The binder covered a surface where exposed lysines and an arginine lay beside a patch of proline, leucine and tyrosine side chains, spread mostly over helices and loops. This surface belonged to pyridoxamine 5'-phosphate oxidase from Campylobacterales, and the binder was an antibody Fv.

Target sequence: MMDLKEIAQFLDDNAPAFLATLGTCGNPRVRPIQSPLLVGDKIYFCTANTKGLFKHIKNYNDIEFCSCAKDGTFLRLRANAVFEPNLEVKKMMFKKYPYLVNLYETPQNPKFEVFYLDHLSARMQFMNGEFKLFKA

Starting Fv: VH: EVQLLESGGGLVQPGGSLRLSCAASGFFLFDDAMTWVRQAPGKGLEWVSSIDEDGDETYYADSVKGRFTISRDNSKNTLYLQMNSLRAEDTAVYYCAKEEQFGIELDTIGLWGRGTLVTVSS VL: DIQMTQSPSSLSASVGDRVTITCRASQSVYNDLNWYQQKPGKAPKLLIYAASILLSGVPSRFSGSGSGTDFTLTISSLQPEDFATYYCQQDFNGYLTFGQGTKLEIK

Predicted structure:
Amino acid sequence: MMDLKEIAQFLDDNAPAFLATLGTCGNPRVRPIQSPLLVGDKIYFCTANTKGLFKHIKNYNDIEFCSCAKDGTFLRLRANAVFEPNLEVKKMMFKKYPYLVNLYETPQNPKFEVFYLDHLSARMQFMNGEFKLFKA
Amino acid sequence: EVQLLESGGGLVQPGGSLRLSCAASGFFLFDDAMTWVRQAPGKGLEWVSSIDEDGDETYYADSVKGRFTISRDNSKNTLYLQMNSLRAEDTAVYYCAKEEQFGIELDTIGLWGRGTLVTVSS
Amino acid sequence: DIQMTQSPSSLSASVGDRVTITCRASQSVYNDLNWYQQKPGKAPKLLIYAASILLSGVPSRFSGSGSGTDFTLTISSLQPEDFATYYCQQDFNGYLTFGQGTKLEIK
């Protein structure tokens, strides 16, 4: 068994993760993402509302992530992404990731969005065949 | 070498049509938003049209809306601009451009083709 | 509809001069402001994005500053290869708007 703190730590240690979405064209789409932030019982990420992944999630919010450590351990997450107008989380993102100042200037930038992982399920797979699970 | 190569420009009469193509080489087009920008002789840059990576969100400058259609065929690695009802003021060099990713979080236009000349004249 | 206004429209300067070009947006674009250089007969070349971030390979004599509505491109010591036309461009809302350009000429 693992908890959200372990998941968030793995995502921090092995950034970027690779986020899969359903494209509006019907094709799978994937890109790196590197902004995990644990707040209470939710893991957040940020993006711009001008990016394709924002459109994909707004259209179909079932997503998957993969993150891999150097030793071959990998973490696979399934969730429903939910965008949230939460200025306090946006401020915490800027504090954790100072580079966001260069990209957005302020947390109030109308392009800047945060989303959390709802209905999260996760599996961490080890090279020896053992695994750990999480289900929200 | 990573390149965008425009083609299909030429001389056309007012009211006529042309189709511009922009072929990507050295990379795959399918995850990049694409843009057409034009420049009339001796004038500045004018944005014409943009299309998102999936091909279903399109944007047009007011000066071309209803006359021009942007499209893409990711399987052919090619961007298109269909230009109808051409006018003398559409005379310009047309550049194809794509977003470049600068780090994980930021996209902006960073790659331009060399342009193709469209001349609309009787 | 965001309008971008550059000043001056043209500028004469000598090699070694410090040159400043300004760009004003009709409404806040935060830091979503890019600077391009264009030489005659060539496609534009990106110099600076997100108002102040210098693209790899662009000489350090170029710098950008500003946010919101007022932006500046500075060339600290003008070189012969810097004589060109410079454009600002906003990238805030998916509609791309260029300034009218600033032509930088040898004095």

All structures and binding effects described here were predicted by a model, and none was measured. HC and LC mark the binder's heavy and light chains, each numbered sequentially; residues without a chain label are the target's. Each mutant was built from and compared with the template, the best design up to that point.

## HC D31E and LC D32E

Two aspartates were lengthened: HC D31, which formed a salt bridge with R29, and LC D32, which formed one with K111. The mutant scored below the template. It could not be placed reliably on the target, so contacts offered no explanation.

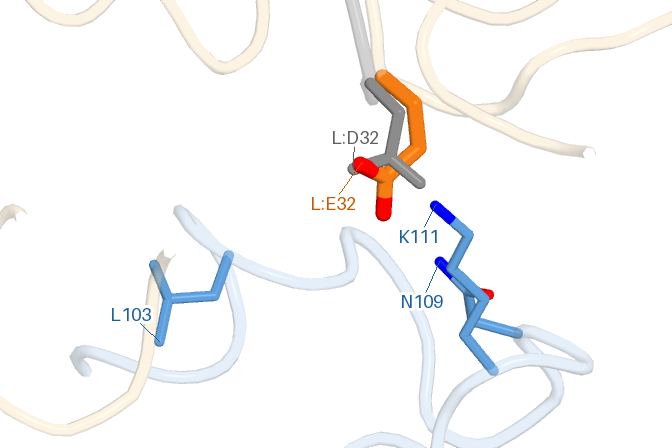
LC D32E is shown with target L103, N109 and K111, with the old side chain gray, the new one orange and target residues blue. Each close-up shows one of several predicted models, with close polar atoms joined by dashes; some don't hold up in repeat predictions, and the text doesn't count them.

## HC E105G

HC E105 rested against Y99 and L103 and hydrogen-bonded to K51 through its backbone. Glycine left predicted binding about the same, and the template stayed. The backbone bond survived, and new contacts, including HC L106 against Y104 and K111, may have offset the lost packing.

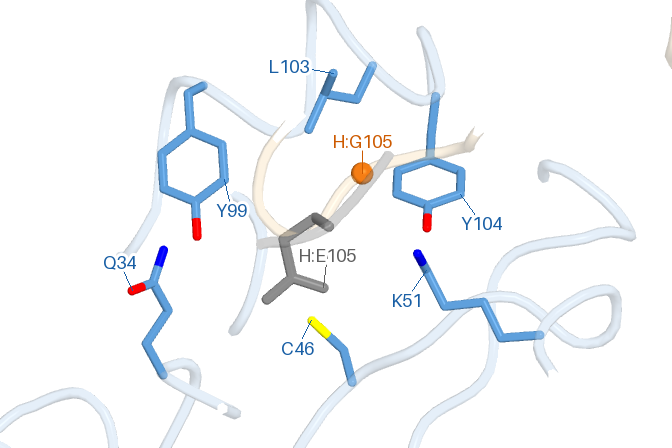
HC E105G is shown with target Q34, K51, Y99 and L103.

## HC D52W and HC E53T

HC D52 formed a salt bridge with K55, while HC E53 only grazed R29, G52 and H56. By the model, this mutant was less likely to bind. No dependable structure emerged; tryptophan may have crowded the loop, but neither swap was tested alone.

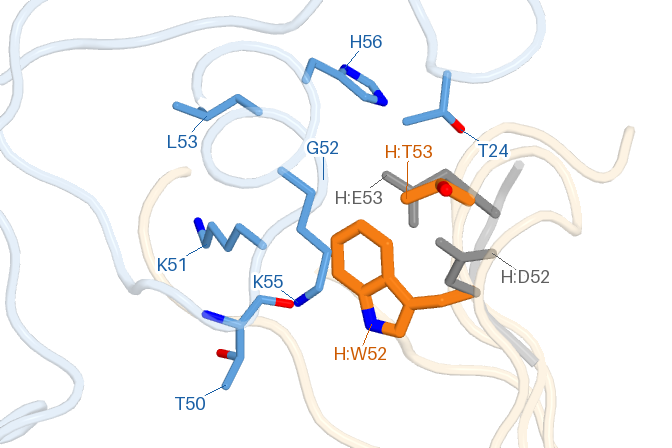
HC D52W and HC E53T are shown with target G52, K55 and H56.

## HC D56E and LC Y30G

HC D56 bonded to T24 and paired with K55, and LC Y30 lay against N109 and P110. Together the swaps were predicted to weaken binding greatly. The binding arrangement was uncertain, though losing an aromatic ring against proline was a plausible cost.

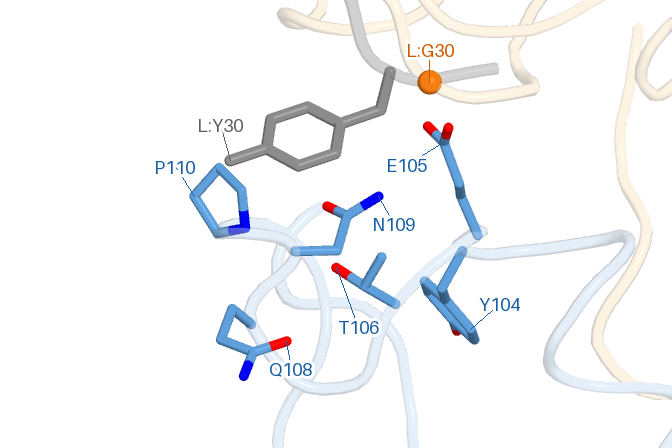
LC Y30G is shown with target E105, N109 and P110.

## HC D54Y and LC F92N

HC D54 hydrogen-bonded to T24 and H56, touched C25, and formed salt bridges with R29 and K55. LC F92 covered P110 and K111. The mutant scored below the template and had no reliable placement. Losing either the charge or the nonpolar ring could have been responsible.

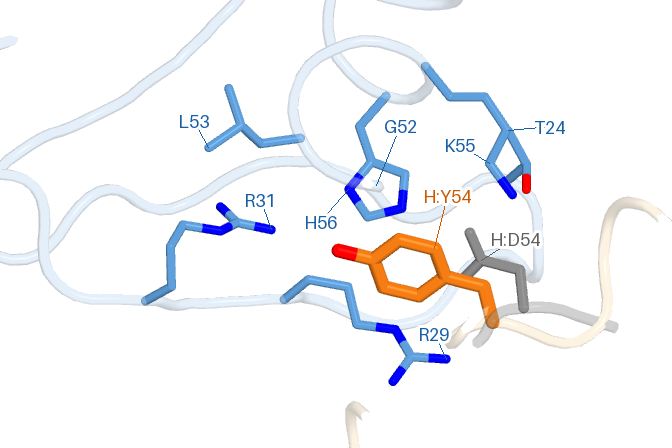
HC D54Y, laid onto the earlier design's pose, is shown with target T24, R29, K55 and H56.

## HC D54T

Threonine replaced the aspartate that paired with R29 and K55. This swap was expected to reduce affinity. Its contacts could not be established, but a short, neutral side chain presumably could not stand in for a carboxylate between positive charges.

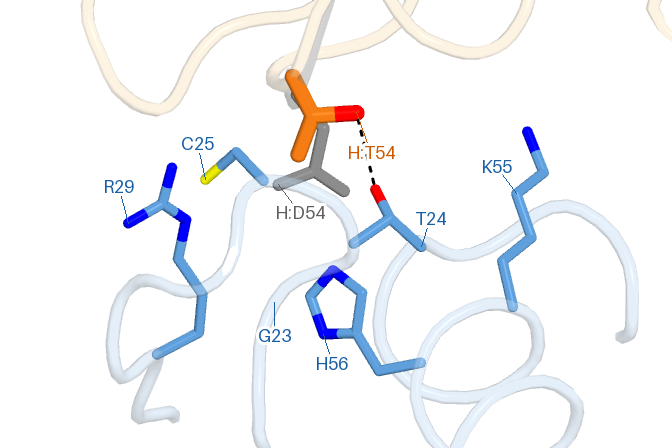
HC D54T is shown with target T24, R29, K55 and H56.

## LC A51R

LC A51, in CDR-L2, had no steady contact with the target. The arginine mutant scored above the template and replaced it. LC R51 made no steady contact either. LC N31 gained contacts with V101 and E105, while hydrogen bonds from LC S67 to E105 and LC D91 to K111 disappeared. These shifts did not clearly explain the gain.

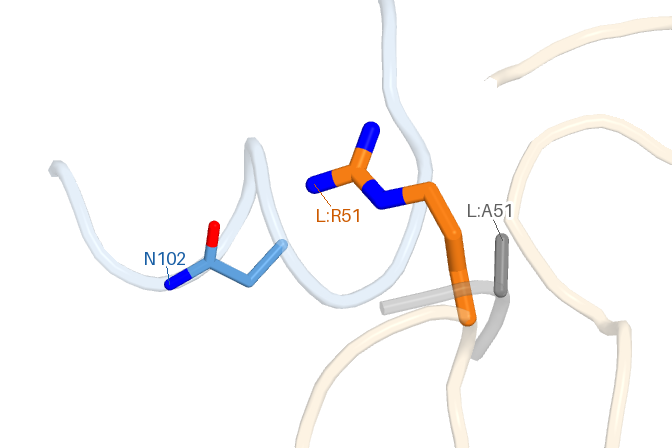
LC A51R is shown with target N102.

## HC D54E and LC F92L

HC D54 engaged T24, H56, R29 and K55, and LC F92 lay over P110 and K111. The mutant scored about level with the template and was not kept. Glutamate preserved those polar contacts and reached the backbone of T24 and C25, while leucine covered the same residues as phenylalanine. Keeping each side chain's chemical character apparently sufficed.

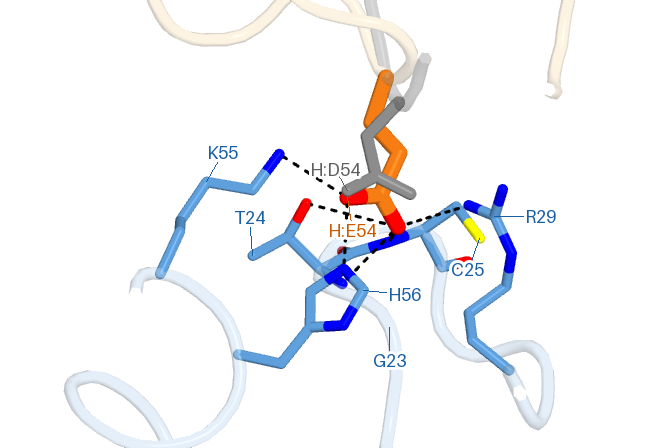
HC D54E is shown with target T24, C25, R29, K55 and H56.

## LC N31G and LC G94R

LC N31 bonded to the backbone of V101 and N102 and touched E105; LC G94 had no steady partner. The pair was predicted to strengthen binding greatly, and both swaps entered the template.

LC R94 lay against T50 and bonded to its backbone. LC G31 hardly reached E105, but LC R51 now formed a salt bridge with that residue and bonded to the N102 backbone. Glycine may have made room for the earlier arginine, although the two swaps' contributions could not be separated.

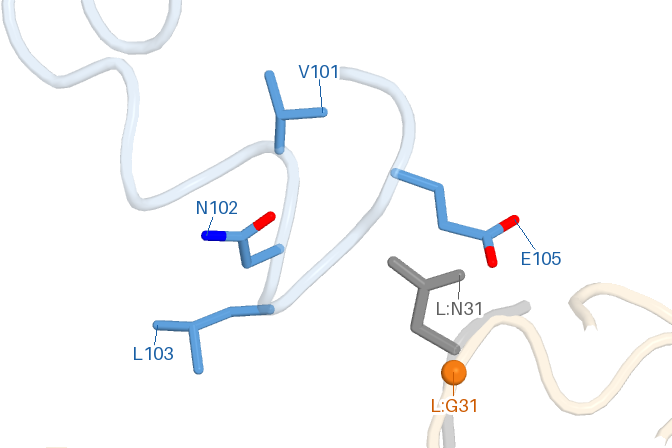
LC N31G is shown with target V101, N102 and E105.

## HC D52L

Leucine replaced HC D52, a salt-bridge partner of K55. Predicted affinity hardly moved, and the template was retained. Leucine skimmed T50 and G52, and neighboring salt bridges to K55 and R29 were lost. New contacts from HC E53 to R29 and from HC D54 to G23 and T24 may have compensated.

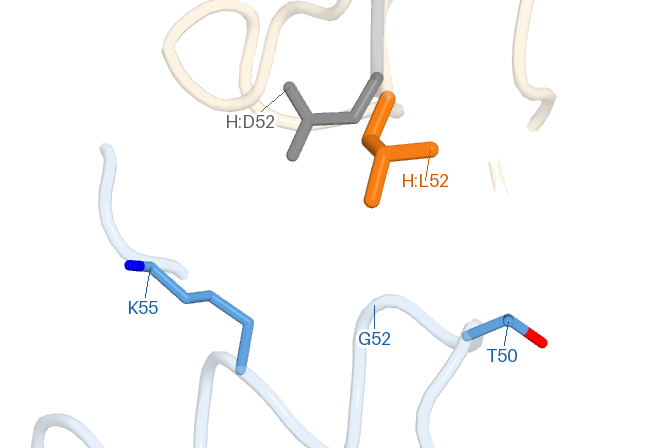
HC D52L is shown with target T50, G52 and K55.

## HC E105L

In this template, HC E105 hydrogen-bonded to Q34 besides contacting K51, Y99 and L103. With leucine, the Fv was less likely to bind, by the model. The Q34 bond went, as did contacts from HC I104 to P16 and LC R51 to N102. Since glycine had been tolerated in an earlier template, the cost may have come from fitting a branched side chain as much as from losing the acid.

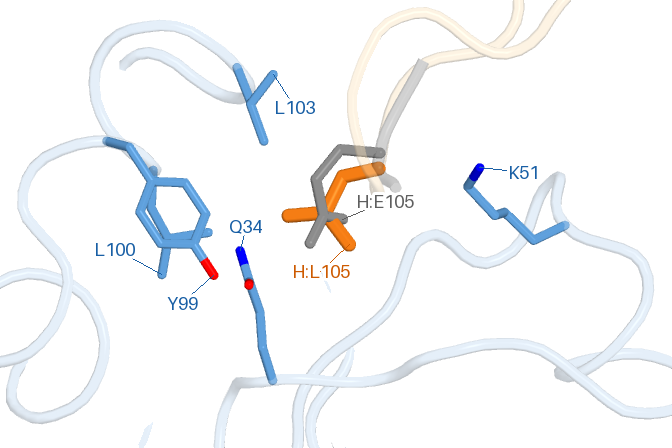
HC E105L is shown with target Q34, K51, Y99 and L103.

## LC Y30K and LC R94K

LC Y30 nestled against E105, T106, N109 and P110, and LC R94 held T50. The double lysine mutant scored far below the template. LC K94 kept the T50 contacts, whereas LC K30 scarcely met the target, pointing to the missing tyrosine as the likelier cause.

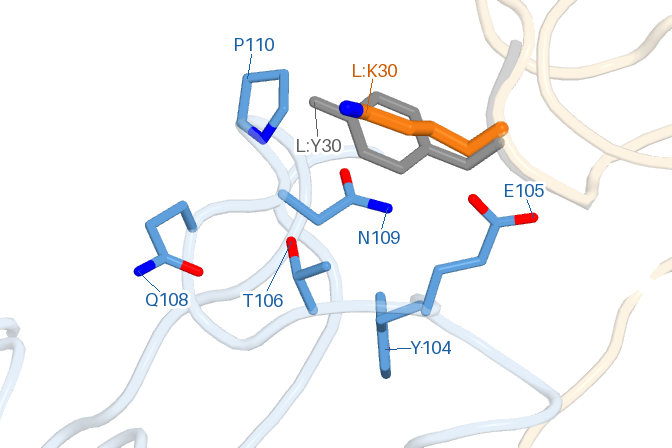
LC Y30K is shown with target E105, T106, N109 and P110.

## HC D52G and HC D54Y

Both aspartates paired with K55, and HC D54 also engaged T24, C25, R29 and H56. Replacing them was expected to reduce affinity. Glycine made no steady contact, while tyrosine leaned on R29 and H56 and bonded to R29 through its backbone. HC F30, HC D31 and HC E53 lost their bonds to R29, suggesting that the new packing did not repay the disrupted polar network.

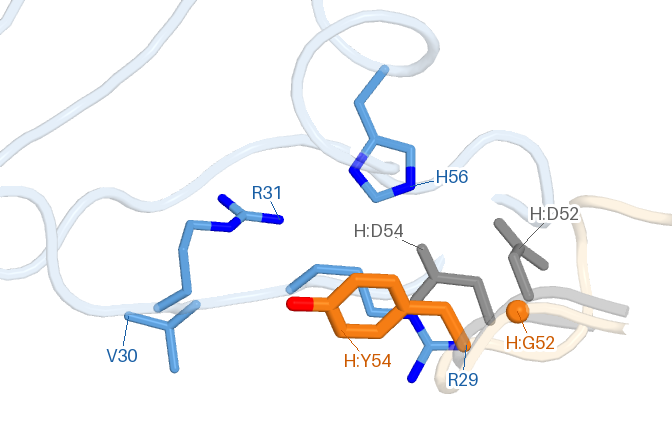
HC D52G and HC D54Y are shown with target R29 and H56, the old binder laid onto the new pose.

## HC D31N and LC Y30D

HC D31 paired with R29, and LC Y30 covered the loop around P110. By the model, the mutant was far less likely to bind. Both new residues made only glancing contact, and other contacts with Q34, N102 and K111 were lost despite some gains elsewhere. The missing charge and the missing ring could each have contributed.

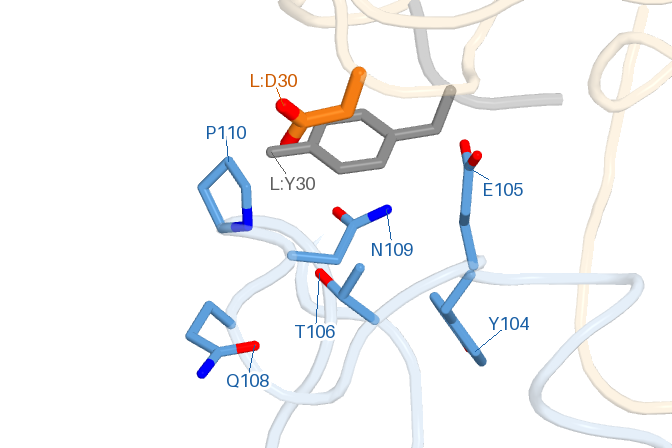
LC Y30D is shown with target E105, N109 and P110.

## HC D54L

This swap put a similarly sized, nonpolar residue where aspartate bonded to T24, H56, R29 and K55. It was predicted to weaken binding sharply. Leucine touched C25, N27 and R29 but made none of those bonds, and the salt bridges of HC D31 and HC D52 also vanished. The acid at HC 54 probably helped organize its neighbors.

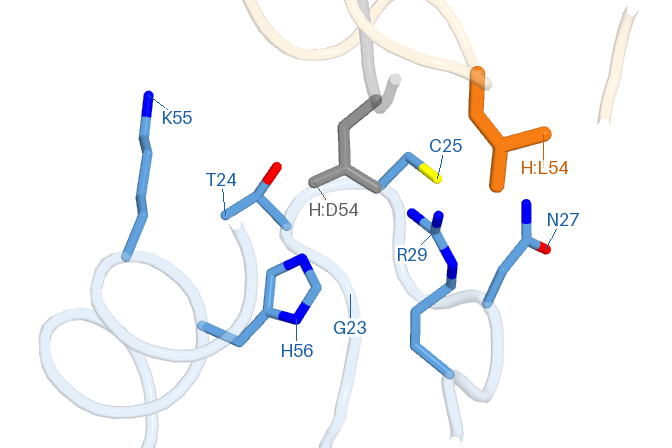
HC D54L is shown with target C25, N27, R29 and K55.

## HC E57S and HC L106V

HC E57 lay against K55, and HC L106 against L103. The swaps were expected to enhance affinity, and both were carried forward. HC S57 hydrogen-bonded to K55, while HC V106 only brushed K51 and L103. The new bond may have outweighed the reduced packing, but neither swap was isolated.

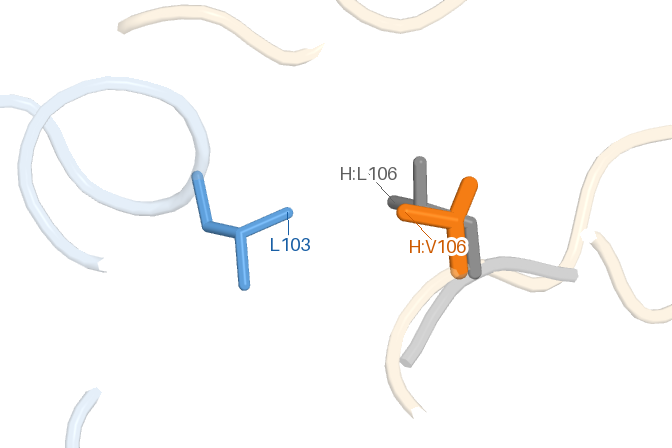
HC L106V is shown with target L103.

## The resulting design

The best design carried HC E57S, HC L106V, LC N31G, LC A51R and LC G94R. It scored far above the starting Fv, and its interface was predicted with confidence.

Final Fv: VH: EVQLLESGGGLVQPGGSLRLSCAASGFFLFDDAMTWVRQAPGKGLEWVSSIDEDGDSTYYADSVKGRFTISRDNSKNTLYLQMNSLRAEDTAVYYCAKEEQFGIEVDTIGLWGRGTLVTVSS VL: DIQMTQSPSSLSASVGDRVTITCRASQSVYGDLNWYQQKPGKAPKLLIYARSILLSGVPSRFSGSGSGTDFTLTISSLQPEDFATYYCQQDFNRYLTFGQGTKLEIK

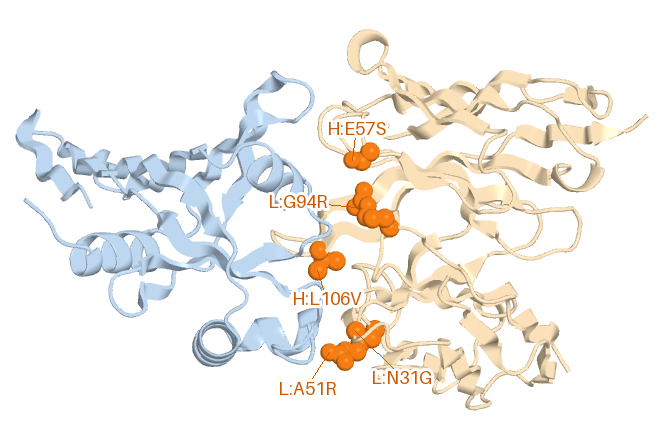
The final complex is shown with the target pale blue, the binder pale orange and the side chains changed from the start as orange spheres.

## What the predictions favored

The predictions favored an acidic heavy-chain surface facing R29 and K55, centered on HC 54. Aspartate suited that position and glutamate was tolerated in a double swap, whereas every mutant with threonine, leucine or tyrosine there scored lower. HC D31, HC D52 and HC D56 added salt bridges, although HC 52 also accepted leucine. In CDR-H3, HC I104 supplied nonpolar packing, HC D107 paired with K51, and HC 105 tolerated glycine but fared worse with leucine.

On the light chain, the model preferred tyrosine at LC 30 against N109 and P110. Every mutant lacking it scored far lower, though each carried another swap. A hydrophobic residue at LC 92 covered P110 and K111, with LC D32 supplying the countercharge. Arginine at LC 51 was favored, as were the pairs LC G31 with LC R94 and HC S57 with HC V106. The changes most clearly disfavored were neutralizing HC 54 and removing the ring at LC 30.